A lone isoleucine gives this site its character. It sits on a helical surface where most of the neighbors are polar or charged, and a binder has to cover it while also satisfying those neighbors. The surface belongs to KstR, an HTH-type transcriptional repressor from Rhodobacterales, and the binder is a 64-residue minibinder. The structures and the verdicts on binding below all came from a model's scoring of predicted interfaces; none of it was measured in a lab.

Target, KstR: MMKAAMSLFGSRGYESVKLEEIAHEAGVSPGTLYSYFKTKNDLLLAVLIQDFELGFKNGRLILEGPLSDGITAINQLLLAHFSRRQHGLTEDMWRFAIAAFISHPDTHFAIEYEKCLTQMHNQFLILIQKLKVEGHLPNYVYADNLASVITNSAIMSFLKFIRKPNVSSEKFEAKLLSQNSQLIKLAQQASV
Starting binder: SAEIARLLNELKSLLDRLSKIDGYSAEVFQSLIKRYEKTGDPSPLSKLIAIMEAFLEVLEDRAA

Structure prediction before any mutation:
């Protein structure tokens, strides 16, 4: 069912695809599909969570492994969450997901999306604290604030990327890493 | 080895506190504890305690 949904969303756009068409493409009855997903938004949430889980899996590998310098380690974690080459949602699907998150903050969709954002932030927080203990970042860095600046900047850059047609993912990723590299250099050299 | 046993008991207590607040991060710390225990070296376990205490402090401040 999820593969069929991704194929149809990718070829026809999220808004134009109906749940019944996804059921047909998956080779299941509409009733079988409805037993798992009551609305198209429920299916979008499932796909969104799957996309976040790929980022969390790759992020765990980085956190569990040996760390390089602070800039490289943080850039690797940024790519684990924000690189479009490894994630399944299209820019169109992201626009609808973010719109639902913002417009309807008390829904199940929004609550689950918020949990994913919190889990991503926690991975950056763990990474920064590990980098401090290992001597790659100064002890004066307040890890929660730096994690927030990094993730907020990345989320806004991602929002700008998905809003505009024909922006290359390579250009988005390069800008993201350049901004982070500058931020970390300043954090390493700050007089406090 | 008595030092390693003491550090592992402290890490178990920290994991318990963490799981009451945020279960999602426990998997990373569980994996690191298992890896660092295999080294037979207390130093990585001591560093992990410092990381977990700092992380819990942030989470506990958010809950307050």
């Amino acid at each position: 069912m999820m593969k069929a949904a991704m194929s149809l969303f990718g070829s026809r756009g999220y808004e134009s695809v109906k749940l019944e068409e996804i059921a047909h493409e998956a080779g299941v009855s509409p009733g079988t599909l409805y037993s798992y997903f009551k609305t198209k938004n429920d299916l979008l949430l499932a796909v969104l969570i799957q996309d976040f889980e790929l980022g969390f899996k790759n992020g765990r590998l980085i956190l569990e492994g040996p760390l390089s310098d602070g800039i490289t380690a943080i850039n690797q974690l940024l790519l684990a969450h924000f690189s479009r080459r490894q994630h399944g949602l299209t820019e169109d699907m992201w626009r609808f997901a973010i719109a639902a998150f913002i417009s309807h903050p008390d829904t199940h969709f929004a609550i689950e999306y918020e949990k994913c954002l919190t889990q991503m932030h926690n991975q950056f927080l763990i990474l920064i604290q590990k980098l401090k203990v290992e001597g790659h970042l100064p002890n004066y860095v307040y890890a929660d604030n730096l994690a927030s600046v990094i993730t907020n900047s990345a989320i806004m850059s991602f929002l700008k990327f998905i809003r505009k047609p024909n922006v290359s993912s390579e250009k988005f990723e390069a800008k993201l890493l350049s901004q982070n590299s500058q931020l970390i250099k300043l954090a390493q050299q700050a007089s406090v | 080895s008595a030092e390693i046993a003491r550090l592992l008991n402290e890490l178990k207590s920290l994991l318990d506190r963490l799981s009451k607040i945020d279960g999602y991060s426990a998997e990373v710390f569980q994996s690191l504890i298992k890896r660092y225990e295999k080294t037979g070296d207390p130093s990585p376990l001591s560093k992990l305690i410092a990381i977990m205490e700092a992380f819990l402090e942030v989470l506990e401040d958010r809950a307050a």

That isoleucine is the target's Ile126. Around it lie Leu125, Asn122 and Gln129, with Lys130, Val133 and Glu134 toward one side and Arg60, Leu63 and Glu64 toward another. Asp144 adds a further negative charge. The binder met this surface with its second and third helices: Phe29 and Phe55 both rested on Ile126, while charged side chains such as Glu27, Lys47 and Arg62 worked among the polar residues. Each variant below was made from the running best, meaning the best design up to that point.

The first variant carried I51D, in the binder's third helix. It ranked far lower than the starting design, which stayed the running best. Ile51 had lain against the target's Gln129, Lys130 and Val133; with Asp51 the model no longer settled on a credible docked position. A likely reason is that a charged carboxylate is a poor replacement for a greasy side chain beside Val133.

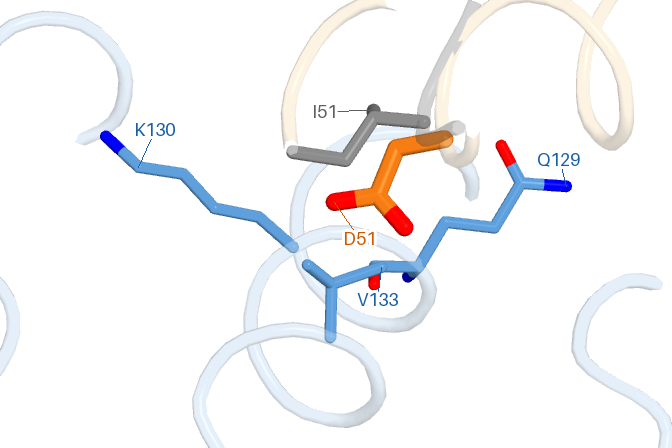
I51D, with the old side chain in gray, the new one in orange and the target's Gln129, Lys130 and Val133 in blue; the variant is laid onto the earlier design's pose. The close-ups each come from a single predicted structure, whose polar contacts are dashed; the text goes by what most predictions agree on, which may be fewer bonds.

Next came a double variant, F29Q with A54V. Predicted affinity fell sharply, and neither mutation was kept. Phe29, in helix 2, had covered Ile126; Ala54, in helix 3, had packed against Gln129 and made a hydrogen bond to it through its own backbone. No trustworthy pose remained, and the pair alone could not show which mutation was to blame.

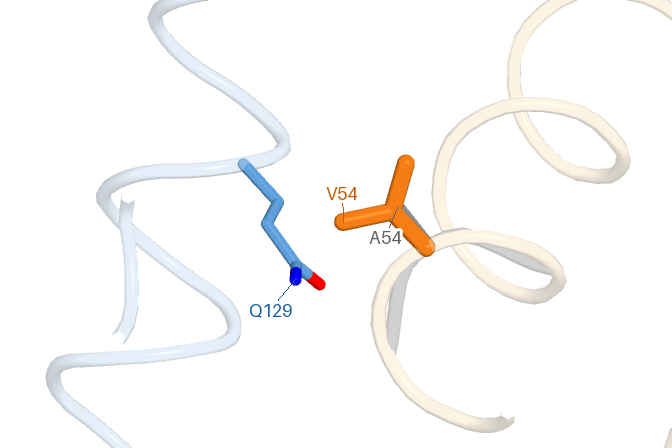
A54V beside the target's Gln129, with the variant laid onto the earlier design's pose.

F29Q was then tried alone. It was predicted to be very harmful by itself, so the running best was unchanged. Again the model lost confidence in the docking. Glutamine is polar where phenylalanine is not, which probably makes it a weak partner for Ile126. The effect of A54V remained unknown.

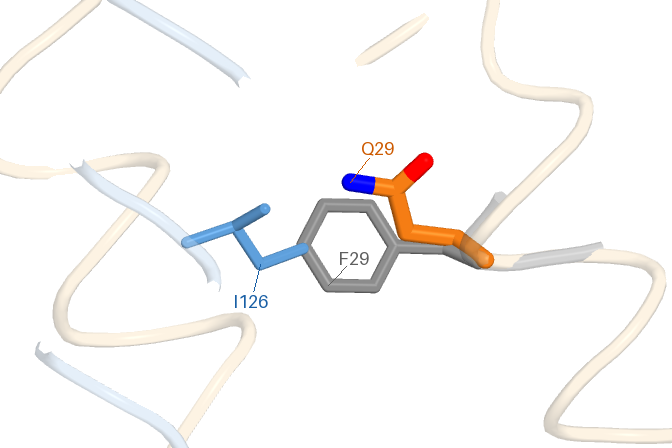
F29Q at the target's Ile126.

I51V returned to helix 3 with a much gentler change. This variant was more likely to bind, by the model, and Val51 was carried forward. Valine touched the same three target residues as isoleucine had: Gln129, Lys130 and Val133. The contacts therefore don't explain the gain, though they do show that the slightly smaller side chain still reached everything.

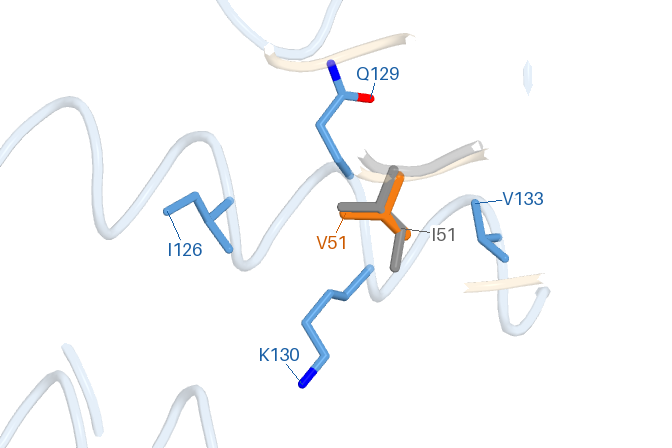
I51V near the target's Gln129, Lys130 and Val133, with Ile126 also drawn.

Another double variant combined S25L and R35W, both in helix 2. It ranked far lower and was dropped. Ser25 had only grazed Asn122 and Ile126, whereas the side chain of Arg35 had hydrogen-bonded to the backbone of the target's Glu64. With both replaced, no convincing pose survived. Tryptophan lacks arginine's positive charge, which may have mattered near Glu64, but the two mutations were never separated.

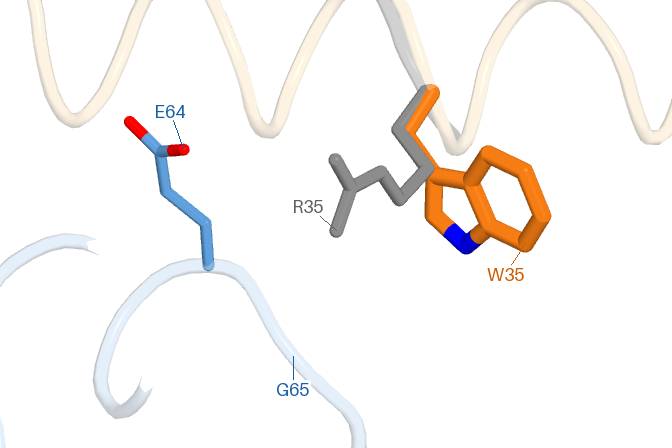
R35W beside the target's Glu64 and Gly65, with the variant laid onto the earlier design's pose.

The mutation Y24A trimmed a large aromatic residue near the start of helix 2. Predicted affinity rose, and Ala24 joined the running best. Tyr24 had packed against the target's Phe56 and Gln119; alanine kept only the Gln119 contact, while the binder's Arg35 picked up a contact with Gly65. Losing a contact is no obvious route to a better ranking, so the cause stays open. At least the bulky ring seems not to have been needed.

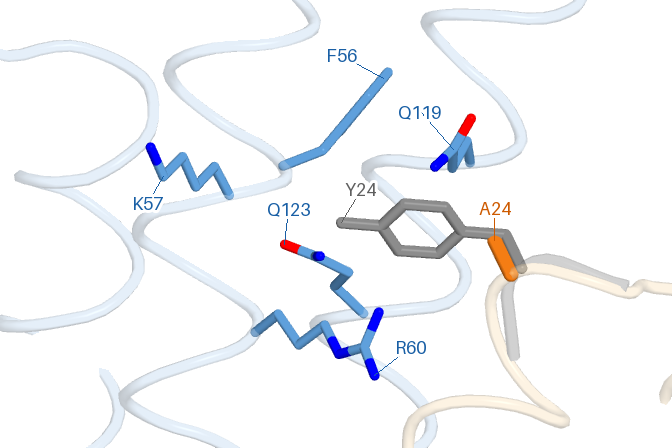
Y24A near the target's Phe56 and Gln119, with Lys57, Arg60 and Gln123 also drawn.

R35K exchanged one positively charged residue for another. It was predicted to be harmless, with no real change in rank, and Arg35 was retained. Lysine's side chain still hydrogen-bonded to the backbone of Glu64, though arginine's contact with Gly65 disappeared. The shared positive charge and the preserved hydrogen bond plausibly account for the tie.

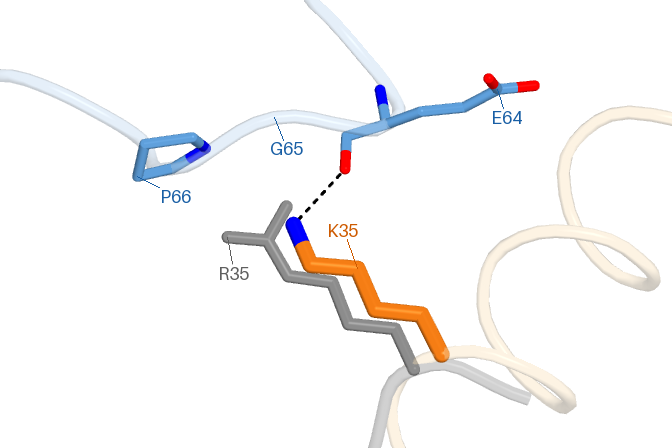
R35K at the target's Glu64 and Gly65, with Pro66 nearby.

In the R62A variant, a long charged side chain near the end of helix 3 became a methyl group. It was less likely to bind, by the model, and the running best kept Arg62. That arginine had hydrogen-bonded to Asn122 and formed a salt bridge with Asp144. Ala62 can do neither, which is the probable cost. The binder also shifted to a different pose, where Ala62 lay against the target's Met156, so the comparison is not purely local.

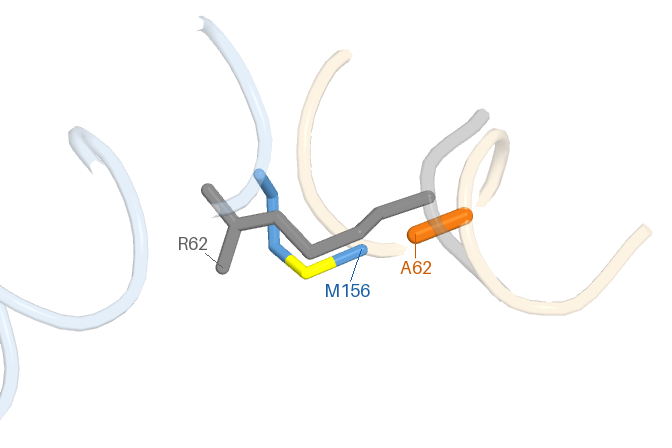
R62A near the target's Met156, with the old binder laid onto the new pose.

K47H changed a residue in helix 3 that faces Val133 and Glu134. The variant ranked far lower, and Lys47 stayed. Histidine still packed against Val133, but lysine's salt bridge with Glu134 was gone. Histidine is mostly uncharged at neutral pH, so the missing positive charge is a reasonable suspect.

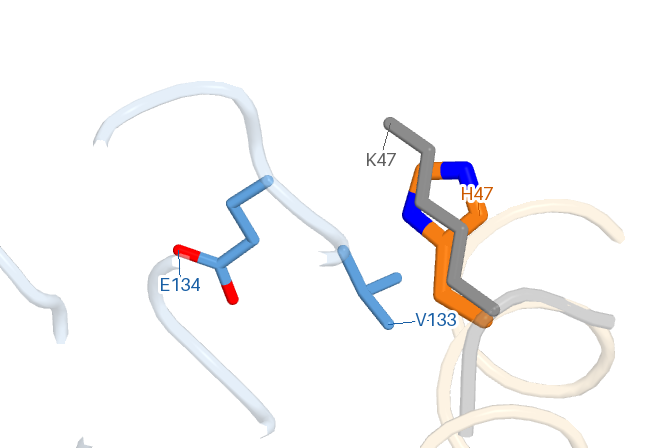
K47H with the target's Val133 and Glu134.

With E27D, an acidic side chain in helix 2 became shorter by one carbon. Predicted affinity was about level, and the running best kept Glu27. Glu27 had formed a salt bridge with the target's Arg60; Asp27 instead hydrogen-bonded to Arg60 through the binder's backbone. Either way a negative charge stayed close to the arginine, which may be why the swap cost little.

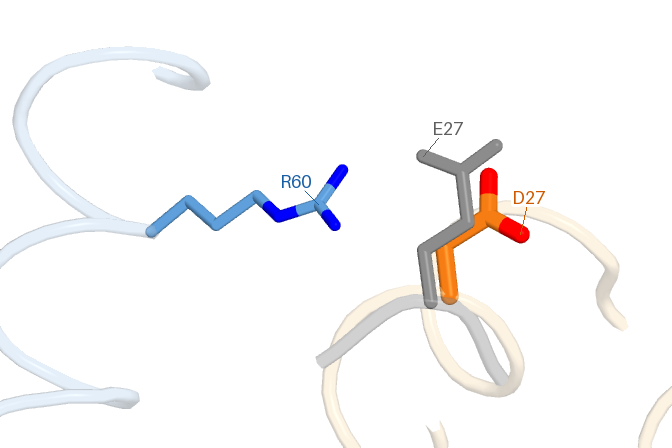
E27D facing the target's Arg60.

V28Y and L32M were introduced together in helix 2. The pair was predicted to be helpful, and both Tyr28 and Met32 were carried forward. Val28 had packed against Arg60 and Leu63. Tyr28 lay against Leu63, Glu64 and Ile126, and its side chain hydrogen-bonded to both Lys130 and the backbone of Leu63. Met32 kept Leu32's contact with Glu64 but lost the one with Lys130. Some smaller contacts vanished elsewhere, including a hydrogen bond from the binder's Asp22 to Asn122. Tyrosine can pair a greasy ring with a polar hydroxyl, which suits this mixed patch, yet the credit has to be shared because neither mutation was tested alone.

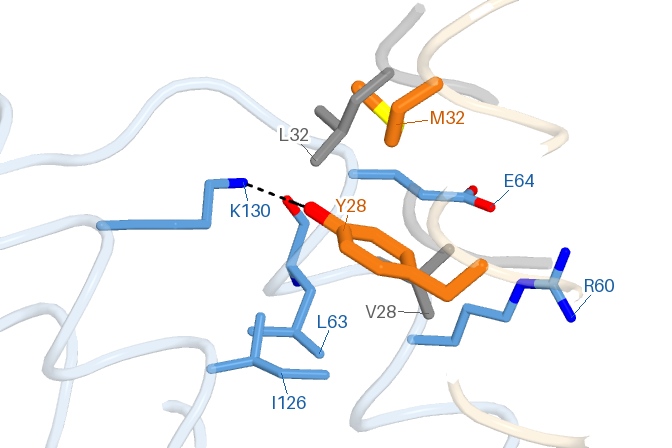
V28Y and L32M among the target's Arg60, Leu63, Glu64, Ile126 and Lys130.

V51A shaved position 51 down further. It was predicted to be very harmful, and Val51 remained. Valine's contacts with Lys130 and Val133 disappeared, leaving alanine against Gln129 only. Tyr28 also lost both of its hydrogen bonds, to Lys130 and to the backbone of Leu63. Alanine is probably too small to fill the space here.

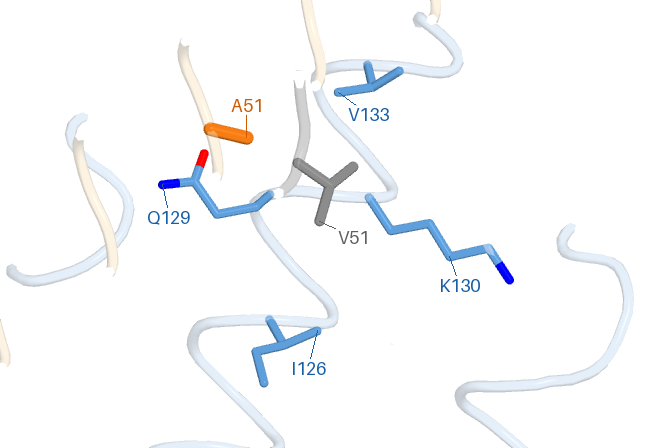
V51A near the target's Gln129, Lys130 and Val133, with Ile126 also drawn.

V58D placed an acid in helix 3, close to the target's own Asp144. It ranked about the same, and Val58 was kept. Asp58 still touched Leu125 and Asp144 and added a hydrogen bond to Gln129. That new bond may have offset the expected discomfort of two like charges near each other.

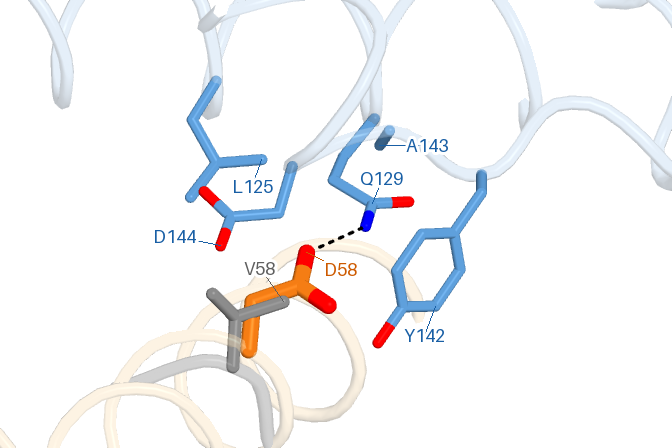
V58D near the target's Leu125, Gln129 and Asp144, with Tyr142 and Ala143 also drawn.

A54M put a long, flexible side chain where alanine had been. The model saw no meaningful difference, so Ala54 stayed in the running best. Met54 still packed against Gln129, and the backbone hydrogen bond to that residue was intact. The extra bulk was evidently tolerated in the prediction, but it brought no clear benefit.

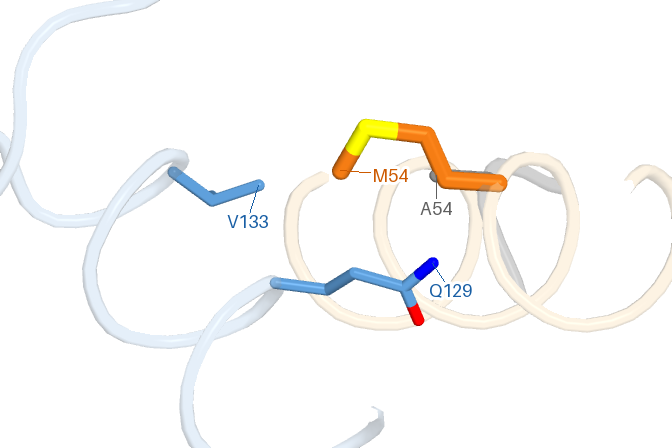
A54M beside the target's Gln129 and Val133.

G23P stiffened the backbone near the start of helix 2. It was predicted to be harmless, neither raising nor lowering the design appreciably, and Gly23 was kept. Neither residue held a steady contact with the target. Hydrogen bonds from the binder's Asp22 to Asn122 and from Ser31 to Glu64 appeared, without a visible payoff in rank.

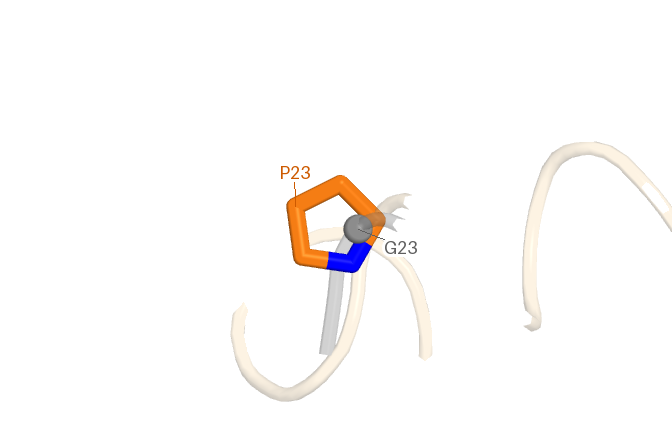
G23P, at a position with no target residue close enough to be drawn.

I49V removed one carbon from a helix 3 residue that does not steadily touch the target. Predicted affinity held steady, and Ile49 stayed. With no contact before or after, and one greasy side chain replacing another, a tie is unsurprising.

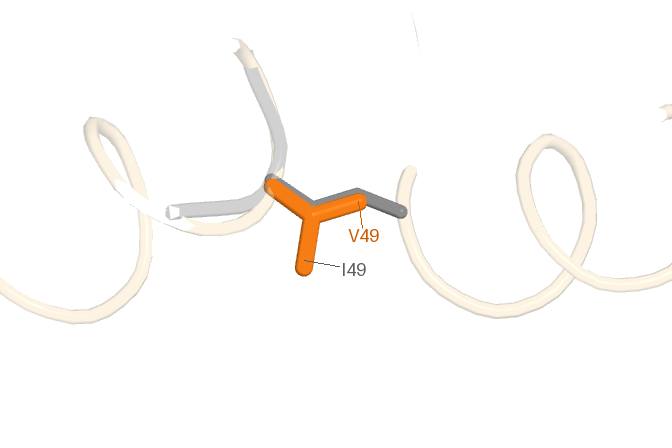
I49V, with no target residue close enough to be drawn.

F55W enlarged an aromatic residue in the middle of the helix 3 contact. Predicted affinity fell steeply, and Phe55 was retained. Trp55 still packed against Asn122, Leu125 and Ile126, so its own contacts don't reveal the problem. Others did suffer: Ala24 lost Gln119, Tyr28 lost Ile126 and Val58 lost Asp144. The larger side chain may have pushed its neighbors out of place.

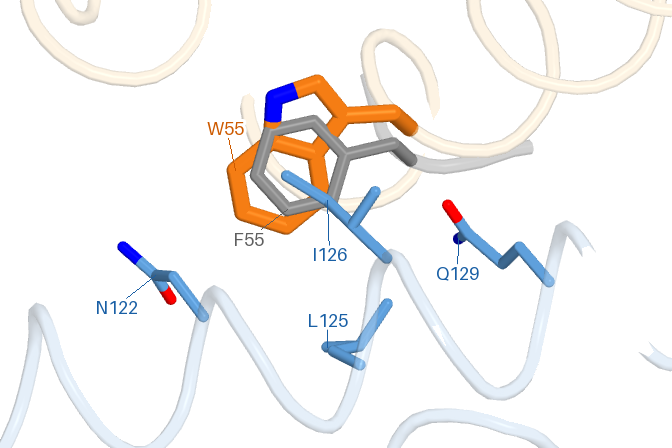
F55W over the target's Asn122, Leu125 and Ile126, with Gln129 also drawn.

D61A neutralized an acidic residue near the end of helix 3. The variant ranked level with the running best, and Asp61 was left in place. Neither side chain made a steady contact with the target, so the charge appears to matter little to the predicted interface.

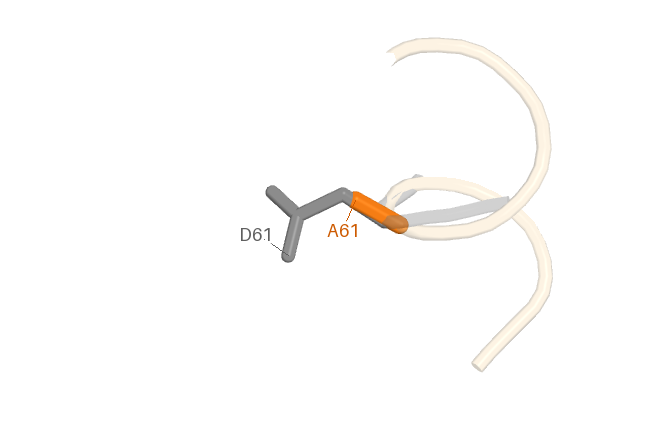
D61A, with no target residue close enough to be drawn.

That was the last variant. The overall best design was therefore the one carrying Y24A, V28Y, L32M and I51V, and it ranked far higher than the starting binder, with a confidently predicted interface.

Final binder: SAEIARLLNELKSLLDRLSKIDGASAEYFQSMIKRYEKTGDPSPLSKLIAVMEAFLEVLEDRAA

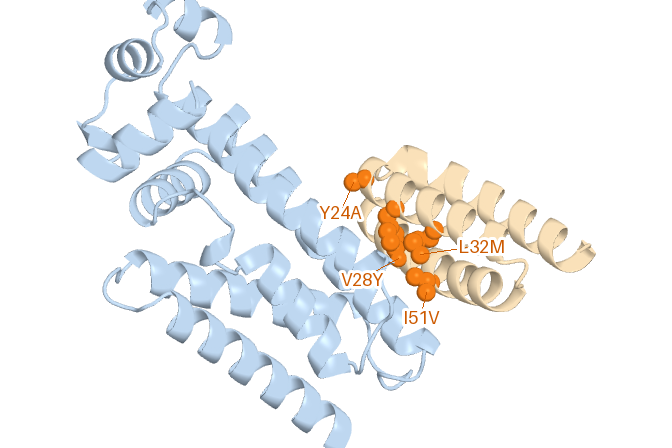
The whole final complex, with KstR in pale blue, the binder in pale orange and the side chains that differ from the start shown as orange spheres.

What does this surface want from a binder? The predictions favor a greasy core over Ile126 and its neighbors. Phenylalanine served at position 29, where glutamine was very costly, and at position 55, where even tryptophan was. Position 51, against Gln129, Lys130 and Val133, favored valine: isoleucine ranked somewhat lower, while alanine and aspartate did far worse in the designs where they were tried.

Around that core, charge should complement the target. Lysine at 47 suited Glu134, and arginine at 62 suited Asn122 and Asp144. At 35, arginine and lysine were interchangeable near Glu64; tryptophan failed there only in company with S25L, so its own effect is uncertain. Either acid worked at 27, opposite Arg60.

Tyrosine at 28 with methionine at 32 is a promising pair, though their shares of the gain are unresolved. Alanine was favored over tyrosine at 24. Positions 54 and 58 were more forgiving, accepting methionine and aspartate respectively, while A54V was seen only alongside the damaging F29Q. Changes at 23, 49 and 61, away from the target, made little difference. The main things to avoid, by these predictions, are polar replacements in the greasy core, side chains too large or too small for their place in it, and the loss of positive charge at 47 or 62.